Tuning a nanobody against a MafI family immunity protein

The target is a MafI family immunity protein from Actinomycetes, possibly a single domain of it: MSPEEYLGAVKAVAWEAADYLPAERLAEVHSLIDHGEPAEGLCSLAWAIVNEQVQVPAALINAIYEFTAEVIEDEFMPTDLRKFQLSDGGR

The starting nanobody, numbered sequentially like the target, is: QVQLQESGGGLVQAGGSLRLSCAASGYTDSIDIMGWYRQAPGKEREFVAAISWSGGTYYADSVKGRFTISRDNAKNTVYLQMNSLKPEDTAVYYCAAGLKDQVSLQYWGQGTQVTVSS

The predicted pose of the binder on its target:
């Protein structure tokens, strides 16, 4: 994946996140992406999901892990992100 | 100011294909991302697919492998190729666009109906 394609995919993930998170929580995410730190932006998004305790689709969480792997060390990622995966009609 | 116009919706049998188009007009130089959402009767709007100006794509799990989003940057137009359509894909499909540096501000089209008969 080219750096340009990587950046674009990260932007698309962050764009979907607007359905689940308030704009003020996404401001840092987009600032990081727009200033050449796309993986750090997704790390910030992961923490926003956890801190806001919002449920998001599995595909969004999978994309966060995919696009932060090999760039963001595990210690900087929240350990409980998967707890916020949407369940299909769950309780 | 950005205006979005969808086209290509219609009635199709299950297993069939449709191609949606969305043309952007107005102040299009600031568009950074375009995508598709859909809303079925009695359900909440849901994300379908998005493509950035640089060509990166992202899809909802329910459409991966069946739908392909693409963009013609010279025409400020985004396309959604929908293959292997199912009755569950029946919805109004909305085009949306996000601006560079203003990600909380989204522009929306009026929607185009897609109906998949069994």
């Amino acid at each position: 994946m080219s750096p340009e394609e990587y950046l674009g995919a990260v932007k698309a993930v962050a764009w979907e996140a607007a359905d689940y998170l308030p704009a003020e929580r996404l401001a840092e995410v987009h600032s990081l992406i727009d200033h050449g730190e796309p993986a750090e932006g997704l790390c910030s998004l992961a923490w926003a999901i956890v801190n806001e305790q919002v449920q998001v689709p599995a595909a969004l969480i999978n994309a966060i892990y995919e696009f932060t792997a090999e760039v963001i060390e595990d210690e900087f990622m929240p350990t409980d992100l998967r707890k916020f995966q949407l369940s299909d009609g769950g309780r | 100011q950005v205006q979005l116009q969808e086209s290509g919706g219609g009635l199709v049998q299950a297993g069939g294909s449709l191609r949606l188009s969305c043309a952007a007009s107005g102040y299009t130089d600031s568009i950074d991302i375009m995508g598709w959402y859909r809303q079925a009767p009695g359900k909440e709007r849901e994300f379908v697919a998005a493509i950035s100006w640089s060509g990166g794509t992202y899809y909802a799990d329910s459409v991966k492998g069946r739908f392909t989003i693409s963009r013609d940057n010279a025409k400020n137009t985004v396309y959604l190729q929908m293959n292997s359509l199912k009755p569950e894909d029946t919805a109004v499909y909305y085009c949306a666009a996000g601006l560079k540096d203003q990600v909380s501000l989204q522009y929306w089209g009026q929607g185009t109906q897609v109906t998949v008969s069994s």

All structures here are computed, and each effect comes from comparing predicted interfaces, not from measurement.

The first mutant combines I33V in CDR1 with A97V in CDR3, and predicted affinity is about unchanged. The shorter Val33 keeps its contact with the target's Trp15 and trades Ala12 for Lys11, while position 97 only grazes Trp15 either way. The starting design stays the parent, meaning the best design so far, on which each new mutant is built.

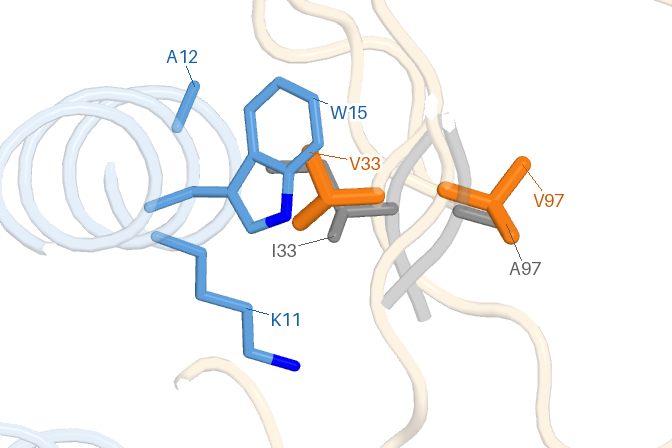
I33V and A97V near target Lys11, Ala12 and Trp15, with old side chains gray, new ones orange and target residues blue. The close-ups each come from a single predicted structure, whose polar contacts are dashed; only those that persist from model to model count as bonds in the text.

With S54G, A96L and G98S, predicted affinity rises sharply. In CDR3, Ser98 hydrogen-bonds to the target's Trp15 and lies against it, where glycine hardly reached, and Leu96 touches the same ring as alanine did. In CDR2, Gly54 gives up serine's hydrogen bonds to the backbone of target Glu4 and Gly8. Elsewhere, binder Val103 gains a backbone hydrogen bond to Trp15, and binder Tyr37 leaves that ring and bonds to target Asp19. Better polar contact with the indole may be the reason, though no edit is isolated. All three enter the parent.

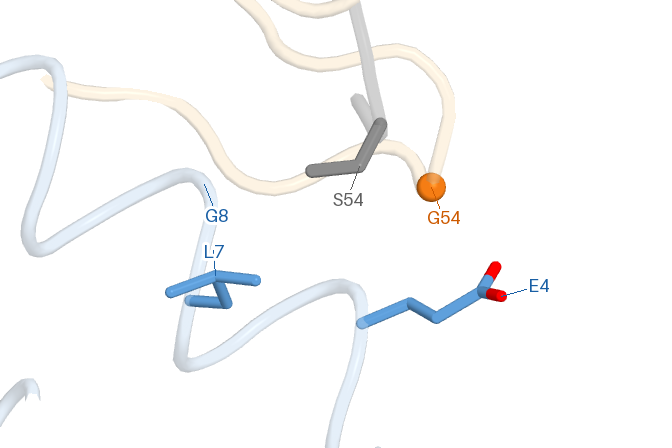
S54G beside target Glu4, Leu7 and Gly8.

L96F alone gives a much poorer predicted binder. Leu96 rests against the target's Trp15, and with phenylalanine the complex cannot be modelled reliably. Alanine and leucine both fit, so a rigid aromatic ring is probably too bulky here. The parent keeps leucine.

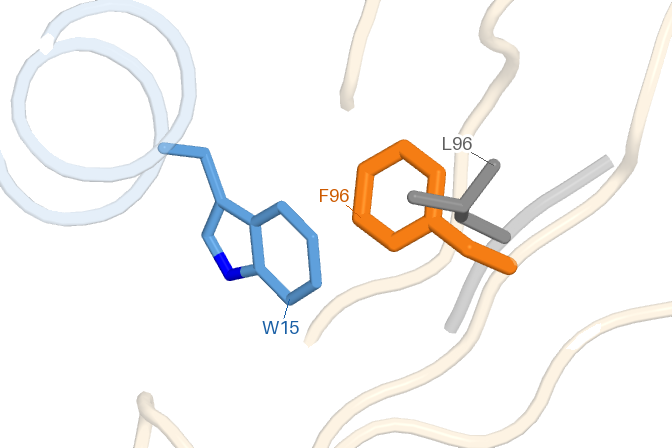
L96F next to target Trp15.

A mutant carrying I33V, G54D and Y58H is predicted to bind more weakly and is dropped. Val33 loses the target's Ala12. In CDR2, His58 keeps tyrosine's hydrogen bond to target Glu16 but not the one to the Leu60 backbone. Asp54 sits against target Glu4, where like charges could repel, although the edits cannot be separated.

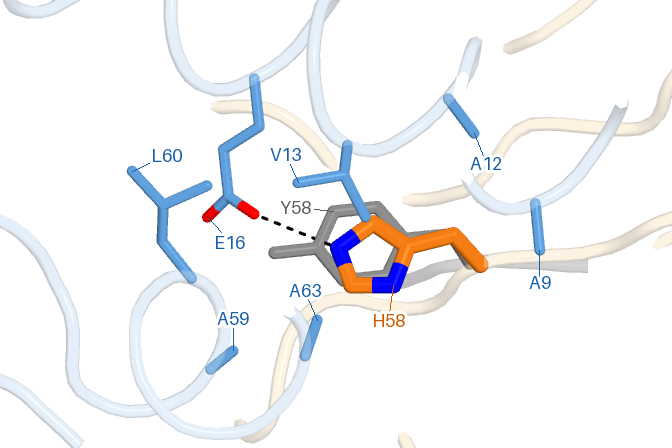
Y58H among target Ala12, Val13, Glu16 and Leu60.

Pairing Y58F with D101I makes predicted affinity fall steeply, and no dependable complex emerges. Phenylalanine lacks the hydroxyl that lets Tyr58 bond to target Glu16 and the Leu60 backbone. That is a plausible cost, but swapping CDR3's Asp101, which just brushes target Asp34, for a hydrophobic residue may also matter.

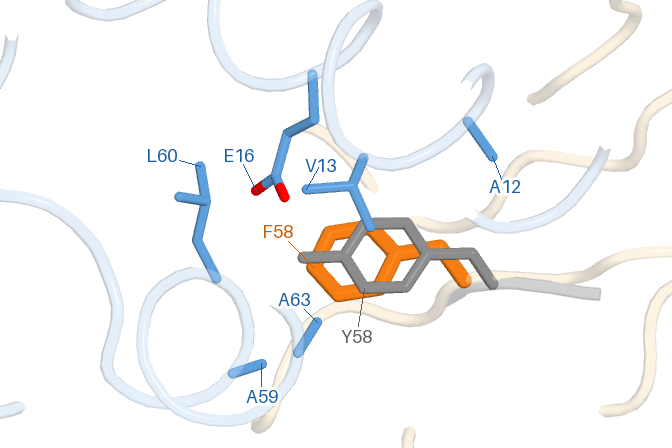
Y58F near target Val13, Glu16 and Leu60.

G56K, K100E and D101Y together are predicted to bind far more weakly. The original residues only skim the target, at Glu5, Lys11 and Asp34 respectively, and the mutant's placement is too uncertain to show new contacts. Edits that look charge-complementary, such as lysine near Glu5, evidently do not guarantee a gain.

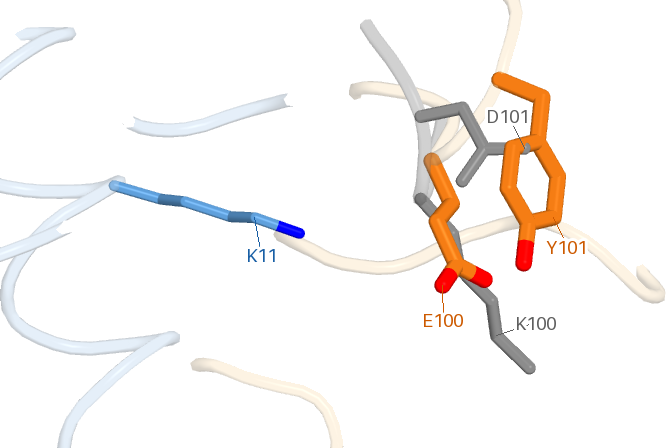
K100E and D101Y near target Lys11, with the mutant laid onto the parent's pose.

K100G by itself is a much poorer predicted binder. Lys100 has only a glancing contact with the target's Lys11, and glycine actually adds a backbone hydrogen bond to that residue, so the contacts do not explain the loss. Perhaps lysine helps CDR3 hold its shape.

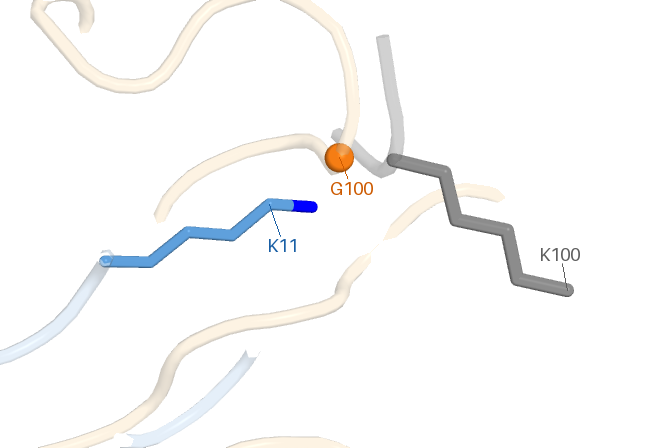
K100G beside target Lys11.

Predicted affinity also falls a long way with K100Y and V103D. Tyr100 reaches the target's Leu7 and bonds through its backbone to Lys11. Asp103 gains a hydrogen bond to target His30, but loses valine's backbone bond to Trp15 and brings a negative charge close to target Asp34. Repulsion there, the removal of Lys100, or both could be responsible.

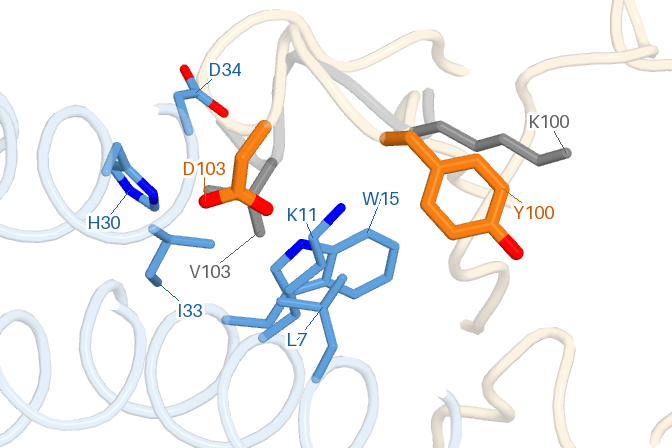
V103D and K100Y among target Leu7, Lys11, Trp15, His30 and Asp34.

The mutant with M34V, D101Y and S104T is predicted to bind much more weakly, and its docking is unresolved. In the parent, CDR1's Met34 and CDR3's Asp101 lightly touch target Trp15 and Asp34 respectively, while Ser104 lies against target His30. The loss cannot be assigned to any one edit.

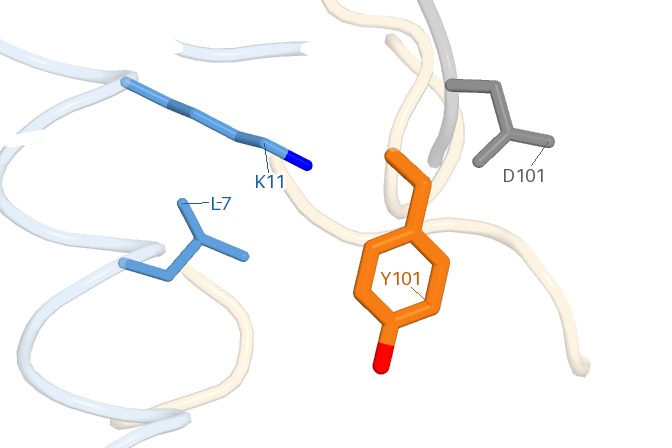
D101Y near target Leu7 and Lys11.

Combining D32Y, Y58V and S98G lowers predicted affinity greatly, leaving no trustworthy model of the complex. Each edit removes a side chain that makes a polar contact: Asp32's salt bridge to target Lys11, Tyr58's hydrogen bonds to Glu16 and Leu60, and Ser98's to Trp15. Losing them together is a likely explanation.

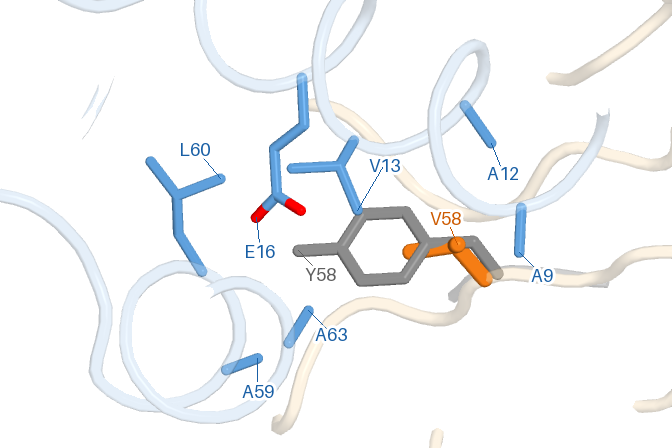
Y58V near target Ala12, Val13, Glu16 and Leu60.

M34V with S98F makes a far poorer predicted binder, again without a settled binding mode. Phenylalanine cannot replace Ser98's hydrogen bond to the target's Trp15 and may crowd the ring. Met34 has little contact with Trp15, but its replacement could disturb the nanobody's own core.

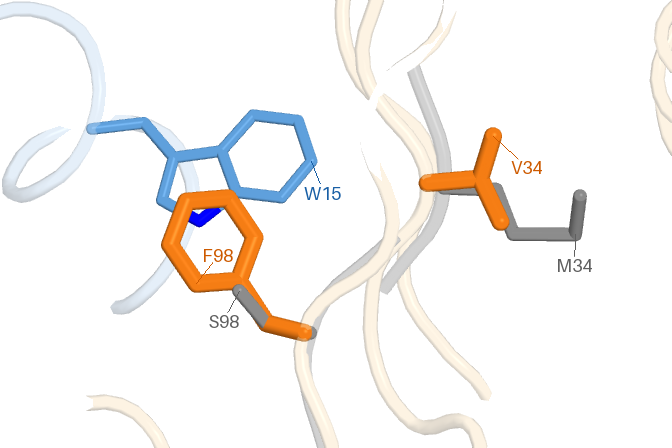
S98F and M34V around target Trp15, with the mutant laid onto the parent's pose.

Y58H, this time alone, is predicted to bind more tightly and becomes the parent. Histidine keeps the hydrogen bond to target Glu16 and the contacts with Ala12 and Val13, loses the bond to the Leu60 backbone and picks up Ala59. Binder Ile33 shifts from target Ala12 toward Gly8. A smaller ring that can still donate a hydrogen bond seems to suit this spot. The earlier loss with Y58H therefore probably came from its companions, with G54D the likelier cause since I33V appeared in a neutral mutant.

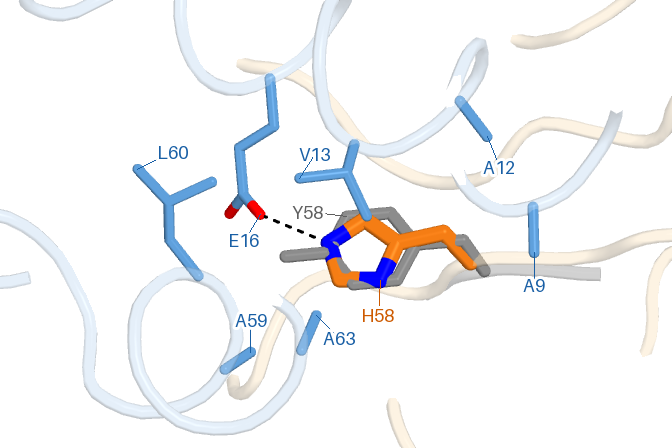
Y58H among target Ala12, Val13, Glu16, Ala59 and Leu60.

With G54N and L96F, predicted affinity falls heavily and the nanobody has no well-defined placement. Phe96, at a position facing target Trp15, was already very costly alone. This says little about asparagine in place of Gly54, which skims target Glu4 and Glu5.

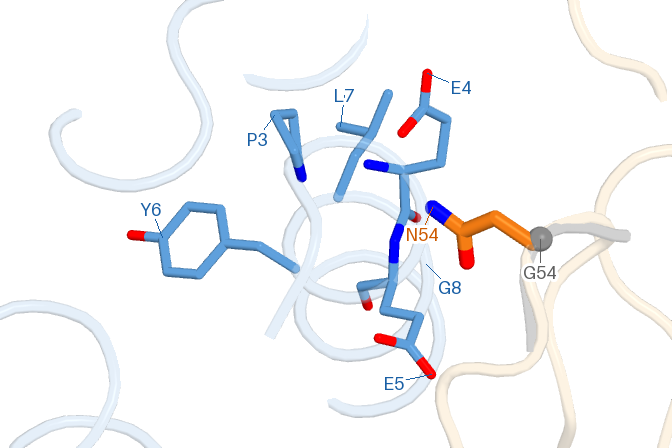
G54N near target Glu4, Glu5 and Gly8, with the mutant laid onto the parent's pose.

W53S plus L96A gives a better predicted binder, and both edits are carried forward. Position 53 in CDR2 has no consistent target contact with either side chain. Ala96 still touches the target's Trp15, and framework Tyr37 regains the contact with that ring that it lost when leucine came in. The smaller residue may leave Tyr37 more room, though W53S could contribute indirectly.

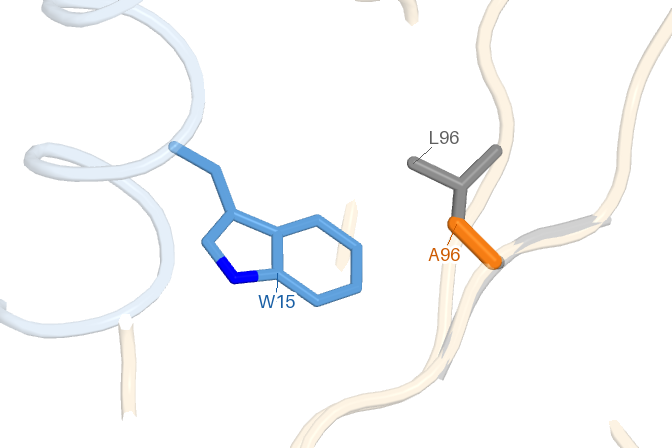
L96A next to target Trp15.

The triple mutant S52T, A97M and S104R is predicted to bind far more weakly. Thr52 meets target Gly8 as serine did, and Met97, like alanine, scarcely reaches Trp15. Arg104 loses serine's close fit against target His30, and neighboring Val103 loses its backbone hydrogen bond to target Asp34. The long arginine may be unsettling this end of CDR3.

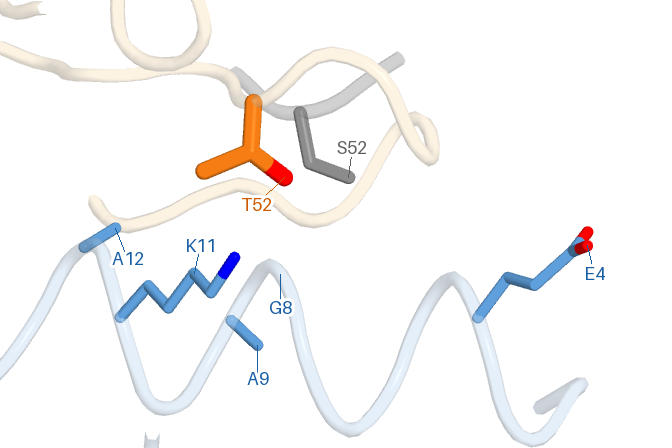
S52T beside target Gly8, Lys11 and Ala12.

Predicted affinity falls with A97I and D101N. Position 97 remains marginal to target Trp15, and position 101 to target Lys11 and Asp34, so the contacts offer no explanation. Removing a negative charge near Asp34 brings no net benefit in this pairing.

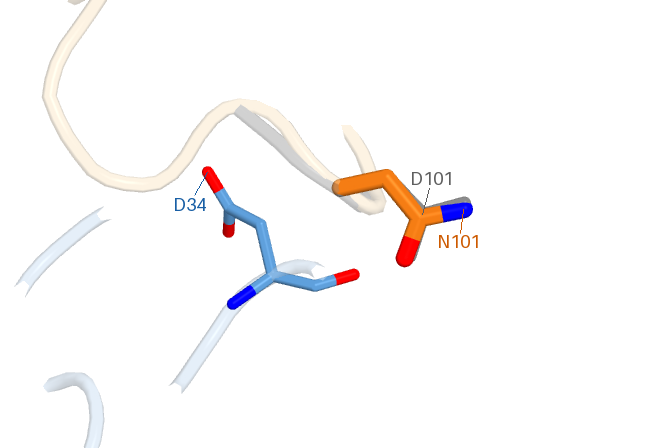
D101N near target Asp34.

G35R and S52D yield a much poorer predicted binder that cannot be placed with confidence. Gly35 in CDR1 borders the target's Trp15, where arginine probably has no room. Asp52 would put a charge against target Gly8, on a helix that also carries Glu4 and Glu5. Either could be the cause.

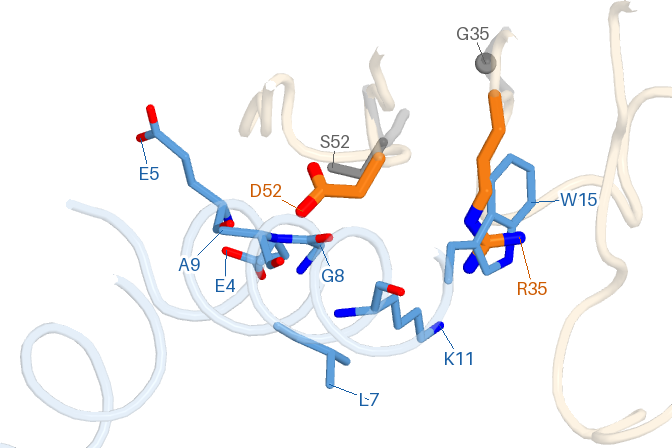
G35R and S52D near target Glu4, Glu5, Gly8 and Trp15, with the mutant laid onto the parent's pose.

For D32E, Y59W and S104V, predicted affinity drops sharply. Glu32 preserves the salt bridge to target Lys11, and binder position 59 stays peripheral, but Val104 contacts target Ala23 instead of His30. Binder Tyr37 and Phe47 lose hydrogen bonds to the Trp15 backbone and Asp19 respectively, and binder Ala50 loses target Ala12. These scattered losses suggest a shift of the whole nanobody.

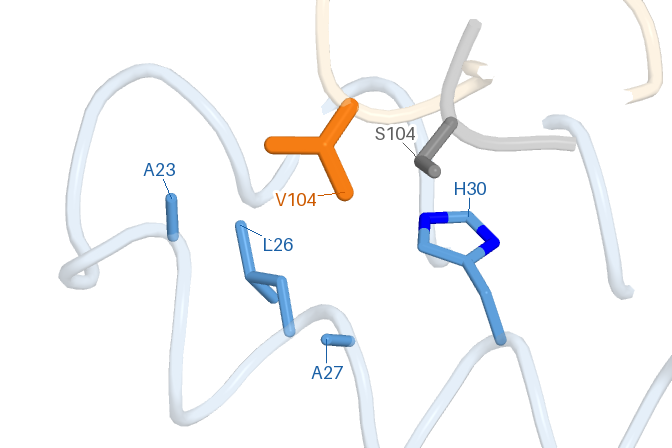
S104V near target Ala23 and His30.

A mutant with G56V, D101A and S104Y is predicted to bind much more weakly, with no reliable complex to inspect. Gly56 lies near target Glu5, Gly8 and Ala9, and Ser104 against His30, so larger residues might crowd either place. Asp101, at the edge of target Lys11 and Asp34, is lost too, which leaves the cause open.

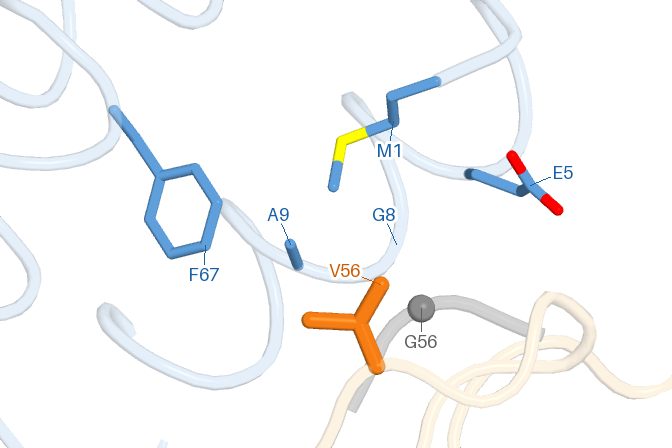
G56V near target Glu5, Gly8 and Ala9.

The best design overall carries W53S, S54G, Y58H and G98S, with position 96 back at alanine. It is a far better predicted binder than the start, with a confidently modelled interface: QVQLQESGGGLVQAGGSLRLSCAASGYTDSIDIMGWYRQAPGKEREFVAAISSGGGTHYADSVKGRFTISRDNAKNTVYLQMNSLKPEDTAVYYCAASLKDQVSLQYWGQGTQVTVSS

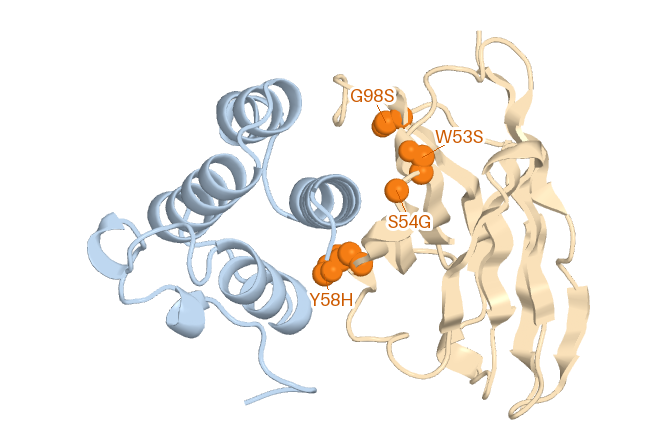
The final complex, with the target pale blue, the binder pale orange and side chains that differ from the start as orange spheres.

The predictions favor a binder that closely surrounds the target's Trp15. Binder Ile33, Tyr37, Phe47, Ala50, Ala96, Ser98 and Gln106 all touch it, and both Ser98 and the Val103 backbone hydrogen-bond to it. Position 96 does well with alanine, accepts leucine and fares badly with phenylalanine, while position 98 appears to suit a small polar side chain.

Beside that core, the models favor a hydrogen-bonding ring at binder position 58, histidine over tyrosine, to reach target Glu16 and cover Ala12 and Val13. Binder Asp32 supplies an acid for target Lys11, and framework Asp61 bonds to the backbone of target Ala58 and Ala59. At target His30 and Asp34, the preferred arrangement is an uncharged Val103 and a small Ser104, with CDR3 backbone hydrogen bonds to Asp34.

The predictions argue against bulk next to Trp15 and, less firmly because those edits came in groups, against acids near target Glu4 or Asp34 and larger residues at binder positions 52, 54, 56 and 104. They also favor leaving binder Lys100 and Asp101 alone: both make little contact, yet every mutant that changes either is a poorer predicted binder.